The target is a DUF3237 domain-containing protein from Archangium, possibly just one domain of it. The site joins strands, loops and helices into a surface of mixed aromatic and charged side chains. The binder is a nanobody, numbered sequentially along its chain. Every structure and binding effect here is predicted, and none is measured.

Target: MTALPGALGSFEGMGLHPVGRFRIALGEVQTVGSVAQGQRRVSLITGGRVEGPFFTGEVLPGGSDWQLIRGDGVVEIDARFVVQLQEGGLLSVRNQGYRHGPPEVMAALARGEQVPAHAYYFCSVLWFEAPEGRLSWLGKTLVLATGTREGGEVRFEAAAMAHPGGASTKSLDLVRKPVDVPSPSGRGPG

Starting nanobody: QVQLAETGGGLVQPGGARTLSCAASESVLGLSAMGWYRQAPGKPRELVAEIIAELAIYYGDSLKGRFTISRDNAANTVNLQMNNLAPEDTALYYCNAKLWESDRIGEYWGQGTQVTVSS

Backbone model:
């Protein structure tokens, strides 16, 4: 399959950077049943853990995933949970996405059976609210995730999307030009 | 695994300027974050500035406007330009790097370089 323009080299060309790995412990499923939009299920979140290059933390109990199973078989994911950061403070997370695949695969997932990760689609966008400070950039950065269902857990890996060519560190490359831009310390004009 | 070497510390007059440099033993483009922390005697270590991959730059609240962090991809360094220095900026400045790869995860520190602003 030919990649789209600007996607040569796949996601590397789009500037994706690891944010972390989430393990979300699932609890009771509360089945609302048939509603106007499809089949409504609320899957409770009882805990979990997040590890990544910028933060580590524990998923607090009390979150939930408000799933909608559409008439075409797609499961819409809409989860909210809070992470207790190891460094202190809380991180609000909303996870919105899609899960779908062949009916037998989806049925096996519903029974909690192990299914190969490539047998179904499970991708989402994470929306963060971080306290003012070191992690506040999460609240203004698009973060994508790919996930799997593994027994009583949902696991997903998340990556933040950098703007192509517009990184906030652009000045780093200016030092290479014949007329050097400042390397401030021991930097002389020149 | 990642080794960090700070240079550029020393004695400086109030109002003066100084640039710290941190050389990394691996490509700075492959690191999830690099930055500077400082610790003054009797005080906790505080984050001064951090370059977060290609995503963001963070500056500590009290330091905005006077300090600039930059990355030199060719020299494989991260630099901290400090302007209008004051005695309260006296501290041991540490370079820090974070690595997050499928087979390597770590946080690394340099030995620190002292900046002393004479009163």
């Amino acid at each position: 399959m030919t990649a789209l323009p600007g996607a040569l080299g796949s996601f590397e060309g789009m500037g994706l950077h690891p944010v972390g790995r989430f393990r979300i412990a699932l609890g009771e499923v509360q089945t609302v049943g048939s509603v106007a939009q499809g089949q409504r299920r609320v899957s409770l979140i009882t805990g979990g853990r997040v590890e990544g290059p910028f933060f580590t933390g524990e998923v607090l109990p009390g979150g939930s995933d408000w799933q909608l199973i559409r008439g075409d078989g797609v499961v819409e994911i809409d989860a909210r949970f809070v992470v207790q950061l190891q460094e202190g403070g809380l991180l609000s997370v909303r996870n919105q996405g899609y899960r779908h695949g062949p009916p037998e695969v989806m049925a096996a997932l519903a029974r909690g059976e192990q299914v190969p990760a490539h047998a179904y689609y499970f991708c989402s966008v994470l929306w963060f609210e971080a306290p003012e400070g070191r992690l506040s950039w999460l609240g203004k950065t698009l973060v994508l995730a790919t996930g799997t269902r593994e027994g009583g857990e949902v696991r997903f890996e998340a990556a933040a999307m950098a703007h192509p060519g517009g990184a906030s560190t652009k000045s780093l490359d200016l030092v290479r030009k014949p007329v050097d831009v400042p390397s401030p310390s021991g930097r002389g004009p020149g | 695994q990642v080794q960090l070497a700070e240079t550029g510390g020393g004695l400086v007059q109030p109002g003066g300027a100084r640039t710290l440099s941190c050389a990394a033993s691996e490509s700075v483009l492959g690191l999830s974050a690099m930055g500077w922390y400082r610790q003054a005697p009797g005080k906790p270590r505080e984050l001064v500035a951090e370059i977060i991959a290609e995503l963001a730059i963070y500056y500590g609240d009290s330091l905005k406007g006077r300090f600039t962090i930059s990355r030199d991809n060719a020299a494989n360094t991260v630099n901290l330009q400090m302007n209008n220095l004051a005695p309260e900026d006296t501290a041991l400045y540490y370079c820090n790097a974070k690595l997050w790869e499928s087979d390597r995860i770590g946080e690394y520190w340099g030995q620190g370089t002292q900046v002393t602003v004479s009163s």

At the outset, the binder's CDR2 lies against target His17, Phe54, Arg134 and Trp137, while Trp100 in CDR3 covers target Pro18, Arg21 and Glu51 through Pro53. Edits are always in the binder, and each candidate is made from and compared with the incumbent, the best design so far.

Problem: Would the binder bind better or worse after Ala33 to Ser and Ser102 to Asn?

Solution: Neither, it should be similar, so the incumbent stays. In CDR1, serine grazes target Phe54 just as alanine does. In CDR3, Asn102 gives up a faint touch on target Arg21, while the pose shifts and binder Asp103 forms a salt bridge there. Asp103 also nears the like charge of target Glu157, which may cancel the benefit.

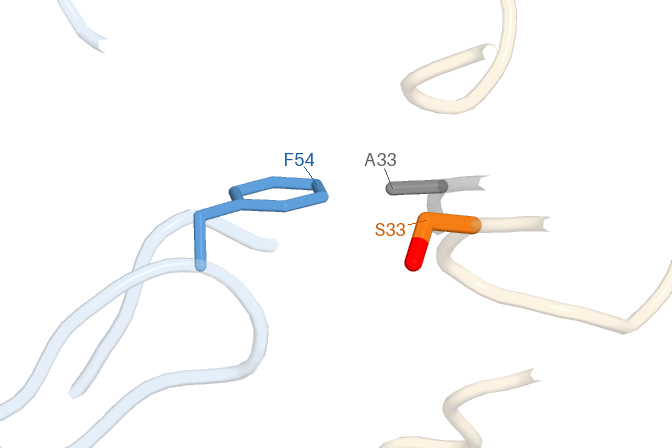
Ala33 to Ser beside target Phe54, with the old side chain gray, the new one orange and target residues blue. The close-ups each come from a single predicted structure, whose polar contacts are dashed; some don't hold up in repeat predictions, and the text doesn't count them.

Problem: Are Ser32 to Thr, Glu54 to Gly and Tyr58 to Arg a gain, a loss or neutral?

Solution: A large predicted loss, with no reliable placement on the target. Ser32 normally meets target Pro53 and Phe54. Glycine removes the side chain lying against target His17, and arginine puts a positive charge where Tyr58 rests on target Arg134. Any of these could contribute.

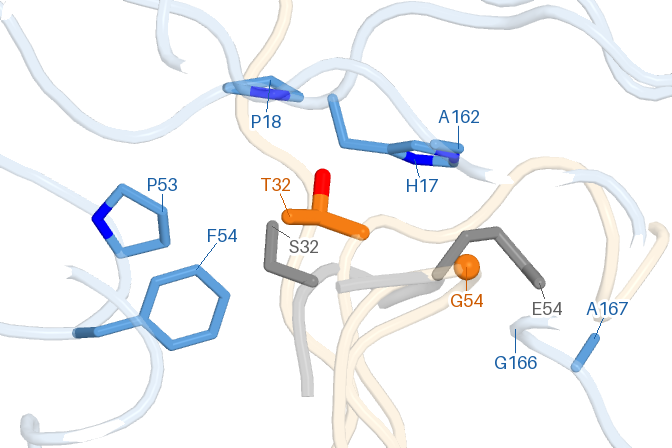
Glu54 to Gly and Ser32 to Thr, with target His17, Pro53, Phe54 and Ala167.

Problem: What do Glu50 to Tyr, Ile52 to Val and Tyr58 to Leu, all in CDR2, do to affinity?

Solution: They lower it, by prediction. Val52 keeps isoleucine's partners, target Phe54 and Trp137. But Tyr50 loses glutamate's light contact with target Arg134, and Leu58 holds that arginine while releasing Gly133. An acid and a flat ring plausibly suit the arginine better.

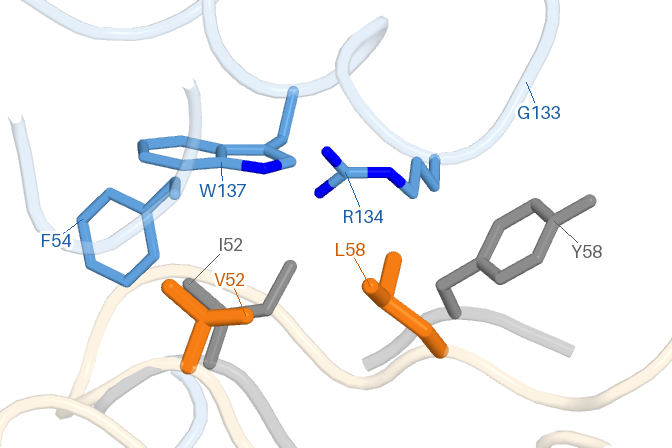
Tyr58 to Leu and Ile52 to Val, with target Phe54, Gly133, Arg134 and Trp137.

Problem: Up, down or flat: binding after Ile52 to Val and Lys98 to Arg?

Solution: Flat in the prediction, so neither edit is kept. Valine again preserves the aromatic contacts. In CDR3, Arg98 settles against target Pro53 and Phe54, where lysine only brushes Pro53, but it approaches the positive target Arg134. Packing and repulsion may balance.

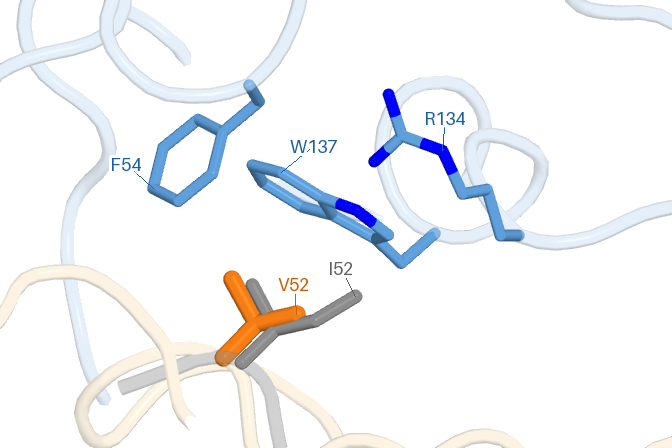
Ile52 to Val, with target Phe54, Arg134 and Trp137.

Problem: Would binding be better or worse after Glu54 to Tyr, Ile57 to Val and Tyr58 to Leu?

Solution: Worse, apparently, and the model cannot dock the candidate convincingly. Ile57 has no stable contact to lose. Suspicion falls more on the bulky ring introduced beside target His17 and the ring removed from target Arg134, though neither is tested alone.

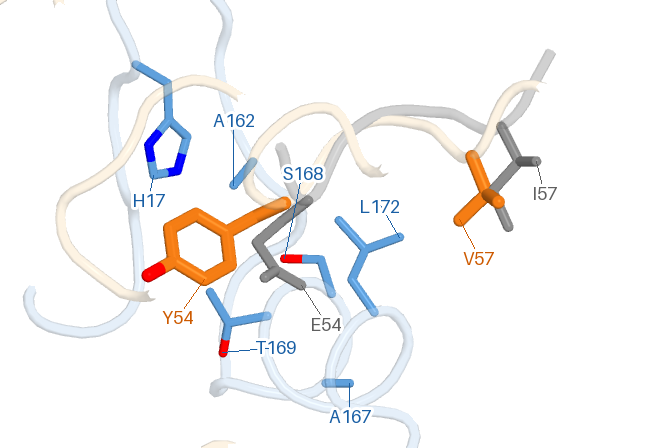
Glu54 to Tyr and Ile57 to Val, with target His17, Ala167 and Thr169.

Problem: Gain, loss or neutral: Ala53 to Thr, Leu55 to Val and Ile57 to Val?

Solution: A predicted loss. Thr53 stays on target His17, and Val57 finds target Ala167 and Thr169. Val55 remains among target His17, Trp137 and Ala160, trading Ala162 for Thr141. As the pose moves, binder Ser32 leaves target Pro53 and Phe54, so the added contacts may come at the expense of CDR1.

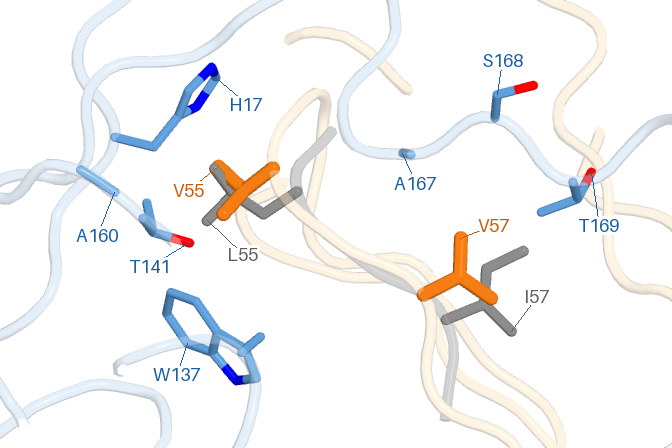
Leu55 to Val and Ile57 to Val, with target His17, Trp137, Ala160 and Thr169.

Problem: What happens to affinity with Ile52 to Val, Ala56 to Gly and Lys98 to Arg?

Solution: It is predicted to fall. The valine and arginine together are neutral, as we saw, which singles out the glycine. Ala56 presses its methyl group against target Trp137, whereas Gly56 only skims target Ser168 and Thr169. The lost packing, or a looser CDR2 backbone, probably explains the drop.

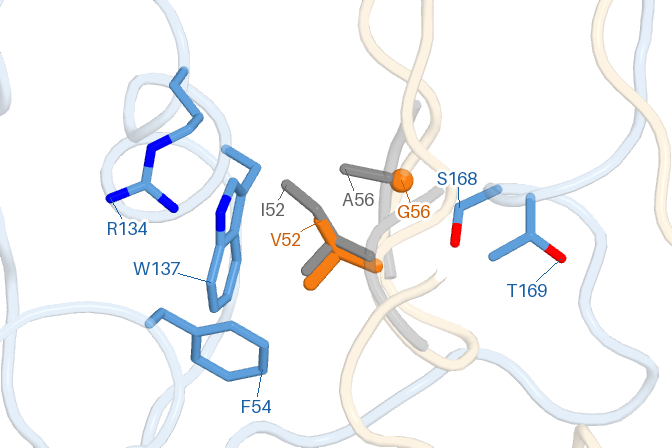
Ile52 to Val and Ala56 to Gly, with target Phe54, Trp137, Ser168 and Thr169.

Problem: Up, down or flat after Ile52 to Val, Leu55 to Met and Ser102 to Gly?

Solution: Down, in the model. Val52 and Gly102 keep their predecessors' contacts. Met55 retains target His17, Trp137 and Ala160 but misses Ala162. A slender, flexible chain may fill this hollow less well than leucine, although the contacts change too little to be sure.

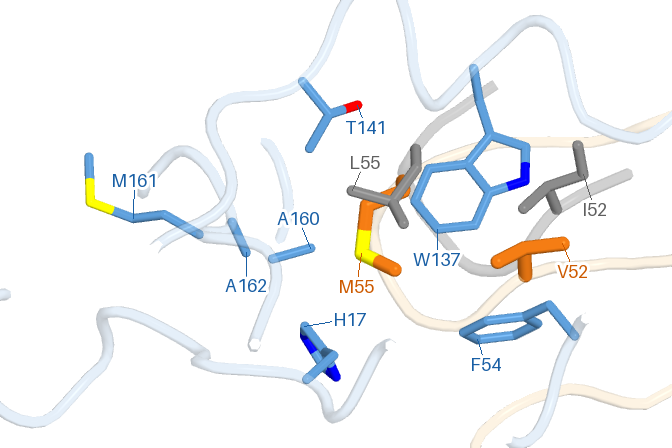
Leu55 to Met and Ile52 to Val, with target His17, Phe54, Trp137 and Ala162.

Problem: Would the binder fare better or worse with Glu50 to Arg, Ile52 to Met and Lys98 to Ser?

Solution: Far worse by prediction, with no dependable complex. Arg50 reverses the charge beside target Arg134, a likely source of repulsion. Met52 also replaces a branched side chain against target Phe54 and Trp137, and Ser98 shortens one near Pro53.

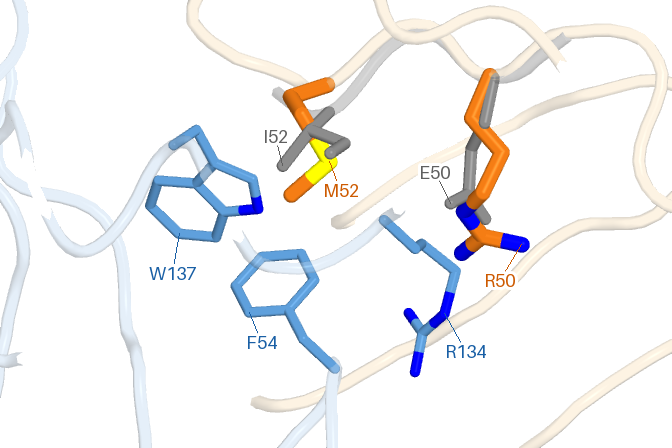
Ile52 to Met and Glu50 to Arg laid onto the earlier design's pose, with target Phe54, Arg134 and Trp137.

Problem: Are Glu54 to Gln and Leu55 to Phe a gain, a loss or neutral?

Solution: A predicted gain, making this the incumbent. Phe55 keeps all of leucine's partners and adds target Thr141 and Met161, suggesting that a broad ring fills the hollow more completely. Where glutamate simply rests on target His17 and Ala167, Gln54 hydrogen-bonds to the histidine and to the alanine's backbone. The pose adjusts, bringing binder Leu29, Ile57 and Tyr59 into contact. The two edits cannot be credited separately.

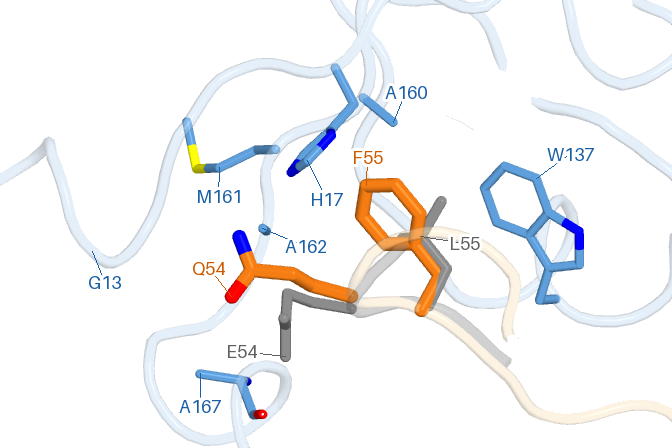
Leu55 to Phe and Glu54 to Gln, the old binder laid onto the new pose, with target His17, Trp137, Met161 and Ala167.

Problem: What do Glu50 to Lys, Tyr59 to Pro and Lys98 to Phe do to affinity?

Solution: They lower predicted affinity sharply, leaving the placement uncertain. The incumbent's Glu50 now forms a salt bridge with target Arg134, which lysine would turn into repulsion. Proline removes the ring against target Arg176 and could distort the binder's backbone, while Phe98 adds bulk near target Pro53.

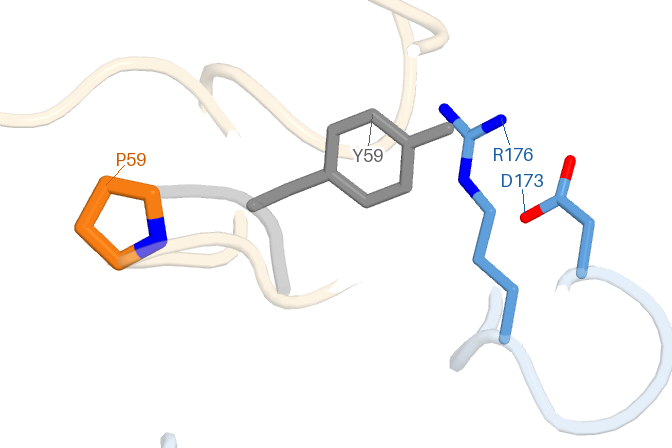
Tyr59 to Pro laid onto the earlier design's pose, with target Asp173 and Arg176.

Problem: Up, down or flat after Leu29 to Thr, Ile51 to Val and Tyr58 to Arg?

Solution: Far down in the prediction, and no trustworthy pose emerges. The first two edits trim hydrophobic side chains that touch target Ala167 and Thr169, respectively. The third again sets an arginine against target Arg134, a plausible cause shared with an earlier loss.

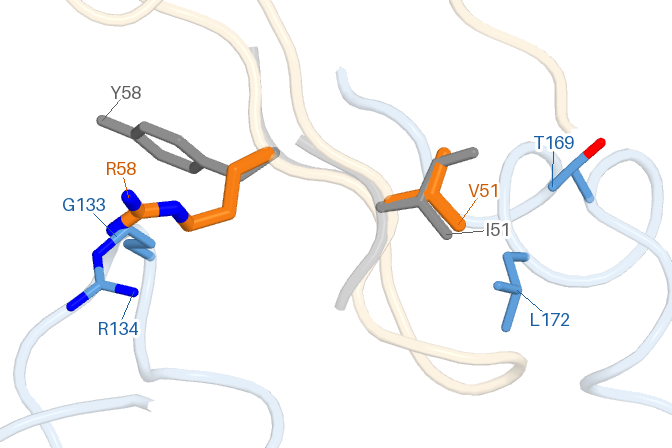
Tyr58 to Arg and Ile51 to Val laid onto the earlier design's pose, with target Gly133, Arg134 and Thr169.

Problem: Better or worse after Ser32 to Tyr, Tyr59 to Phe and Lys98 to Arg?

Solution: Much worse, the model suggests, and the binding arrangement is unresolved. Phe59 retains a ring for target Arg176, and Arg98 has appeared in a neutral candidate. Crowding is a reasonable guess, since little Ser32 already fits against target Pro53 and Phe54.

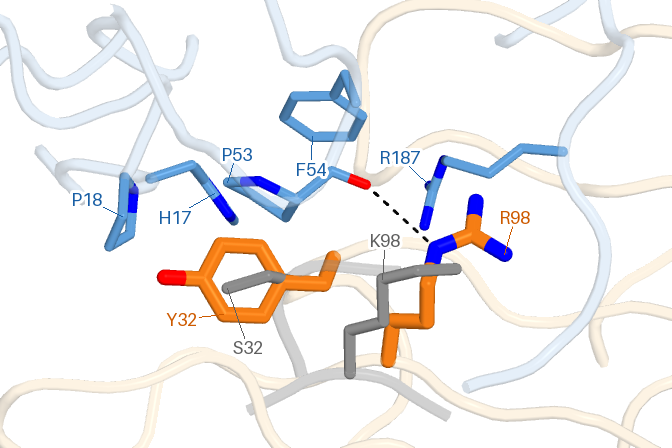
Ser32 to Tyr and Lys98 to Arg, with target His17, Pro53 and Phe54.

Problem: Gain, loss or neutral: Ile52 to Trp, Gln54 to Glu and Trp100 to Lys?

Solution: A large predicted loss, without a credible docking. Glutamate at 54 merely restores the starting residue. However, Trp52 may overfill the space by target Phe54 and Trp137, and Lys100 exchanges the broad ring over target Pro18 and Pro53 for a positive chain near Arg21.

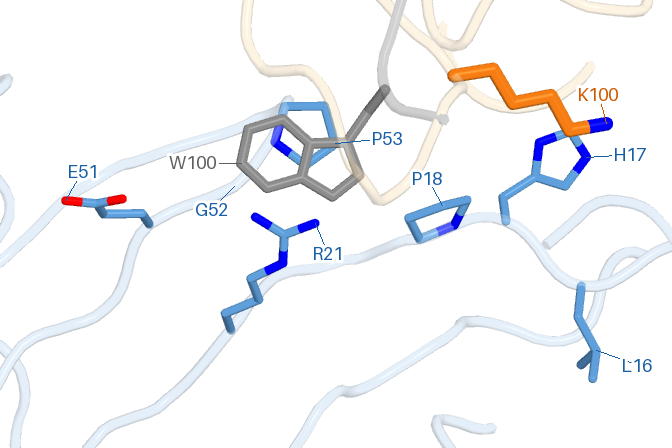
Trp100 to Lys laid onto the earlier design's pose, with target Pro18, Arg21, Glu51 and Pro53.

Problem: How does affinity respond to Glu50 to Asp, Phe55 to Ile and Lys98 to Tyr?

Solution: It drops steeply in the prediction, and the pose is in doubt. Aspartate keeps the charge but may fall short of target Arg134. Isoleucine gives up the ring beside target His17 and Trp137, and tyrosine adds bulk near Pro53. Their shares cannot be separated.

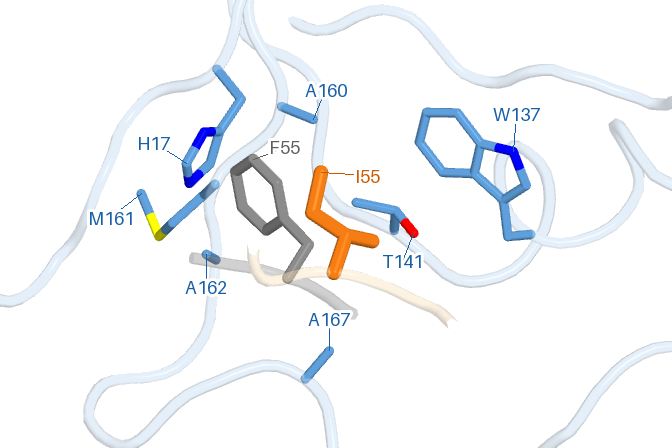
Phe55 to Ile, with target His17, Trp137, Thr141 and Met161.

Problem: Up, down or flat after Ala33 to Leu, Gln54 to Glu and Lys98 to Arg?

Solution: Up, by prediction, and all three edits enter the incumbent. Leu33 reaches target Phe54, which alanine here does not, adding hydrophobic packing. Arg98 turns a glancing contact with target Pro53 into a hydrogen bond to its backbone. Glu54 keeps the bond to target His17 but loses the one to Ala167, so glutamine appears dispensable.

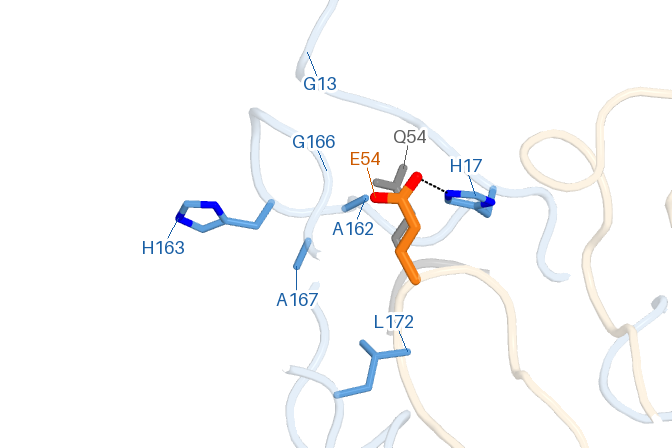
Gln54 to Glu, with target His17, Ala162, Gly166 and Ala167.

Problem: Would binding be better or worse after Gly30 to Asn, Asp103 to Gly and Ile105 to Val?

Solution: Better, as modelled, and this candidate becomes the incumbent. None of the old residues holds the target steadily, nor does Asn30. But Gly103 hydrogen-bonds through its backbone to target Arg21, and Val105 nestles against target Gly52 and Pro53. Binder Arg98 swaps its hydrogen bond for packing against Pro53. Smaller side chains may let CDR3 lie closer.

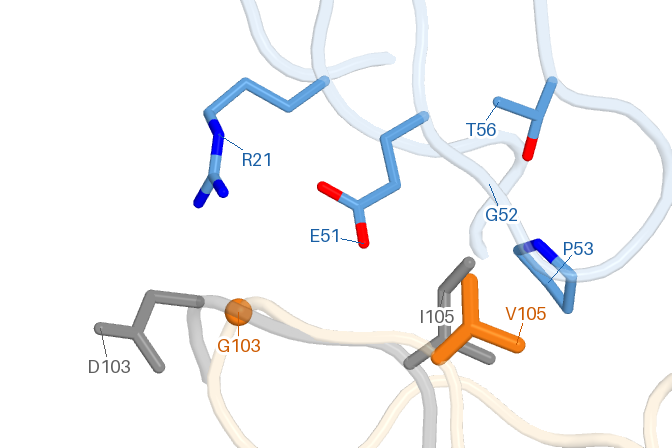
Ile105 to Val and Asp103 to Gly, with target Arg21, Gly52 and Pro53.

Problem: Are Leu33 to Phe, Glu54 to Asp and Leu99 to Phe a gain, a loss or neutral?

Solution: A large predicted loss, so the incumbent stands. Asp54 still reaches target His17 and Ala162, and position 99 still only brushes Pro53. Phe33, though, loses leucine's hold on target Phe54, and binder Trp100 slips off target Glu51 and Pro53. Added bulk may displace the binder, and new contacts from its Tyr58 and Tyr59 apparently do not compensate.

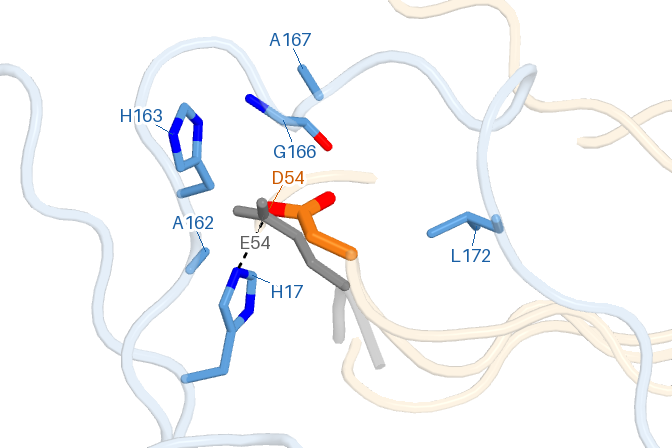
Glu54 to Asp, with target His17, Ala162 and Ala167.

The best design overall is the last incumbent, with a confidently modelled interface and predicted binding far better than at the start. It carries Gly30 to Asn, Ala33 to Leu, Leu55 to Phe, Lys98 to Arg, Asp103 to Gly and Ile105 to Val, with position 54 back at glutamate.

Final nanobody: QVQLAETGGGLVQPGGARTLSCAASESVLNLSLMGWYRQAPGKPRELVAEIIAEFAIYYGDSLKGRFTISRDNAANTVNLQMNNLAPEDTALYYCNARLWESGRVGEYWGQGTQVTVSS

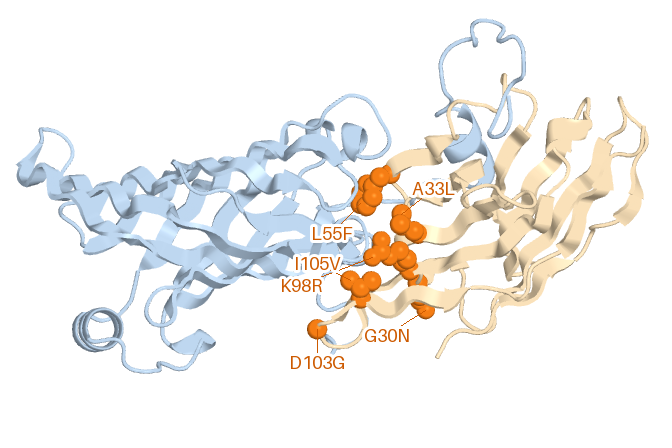
The whole final complex, target pale blue and binder pale orange, with side chains that differ from the start as orange spheres.

So what does this target want? Since the edits come in groups, most preferences are inferences. In CDR2, the predictions favor phenylalanine at 55 in the hollow by target His17 and Trp137, with glutamate or glutamine at 54. They favor a branched hydrophobic residue at 52 and alanine at 56 against Trp137, plus Glu50 and Tyr58 facing target Arg134.

Around target Pro53 and Phe54, they favor a small residue at binder position 32, leucine at 33, arginine at 98 and the broad ring of Trp100, with compact Gly103 and Val105 completing CDR3. They argue against positive charge at 50 or 58, glycine at 56, smaller or more flexible side chains at 55, and aromatic bulk at 32, 33 or 52.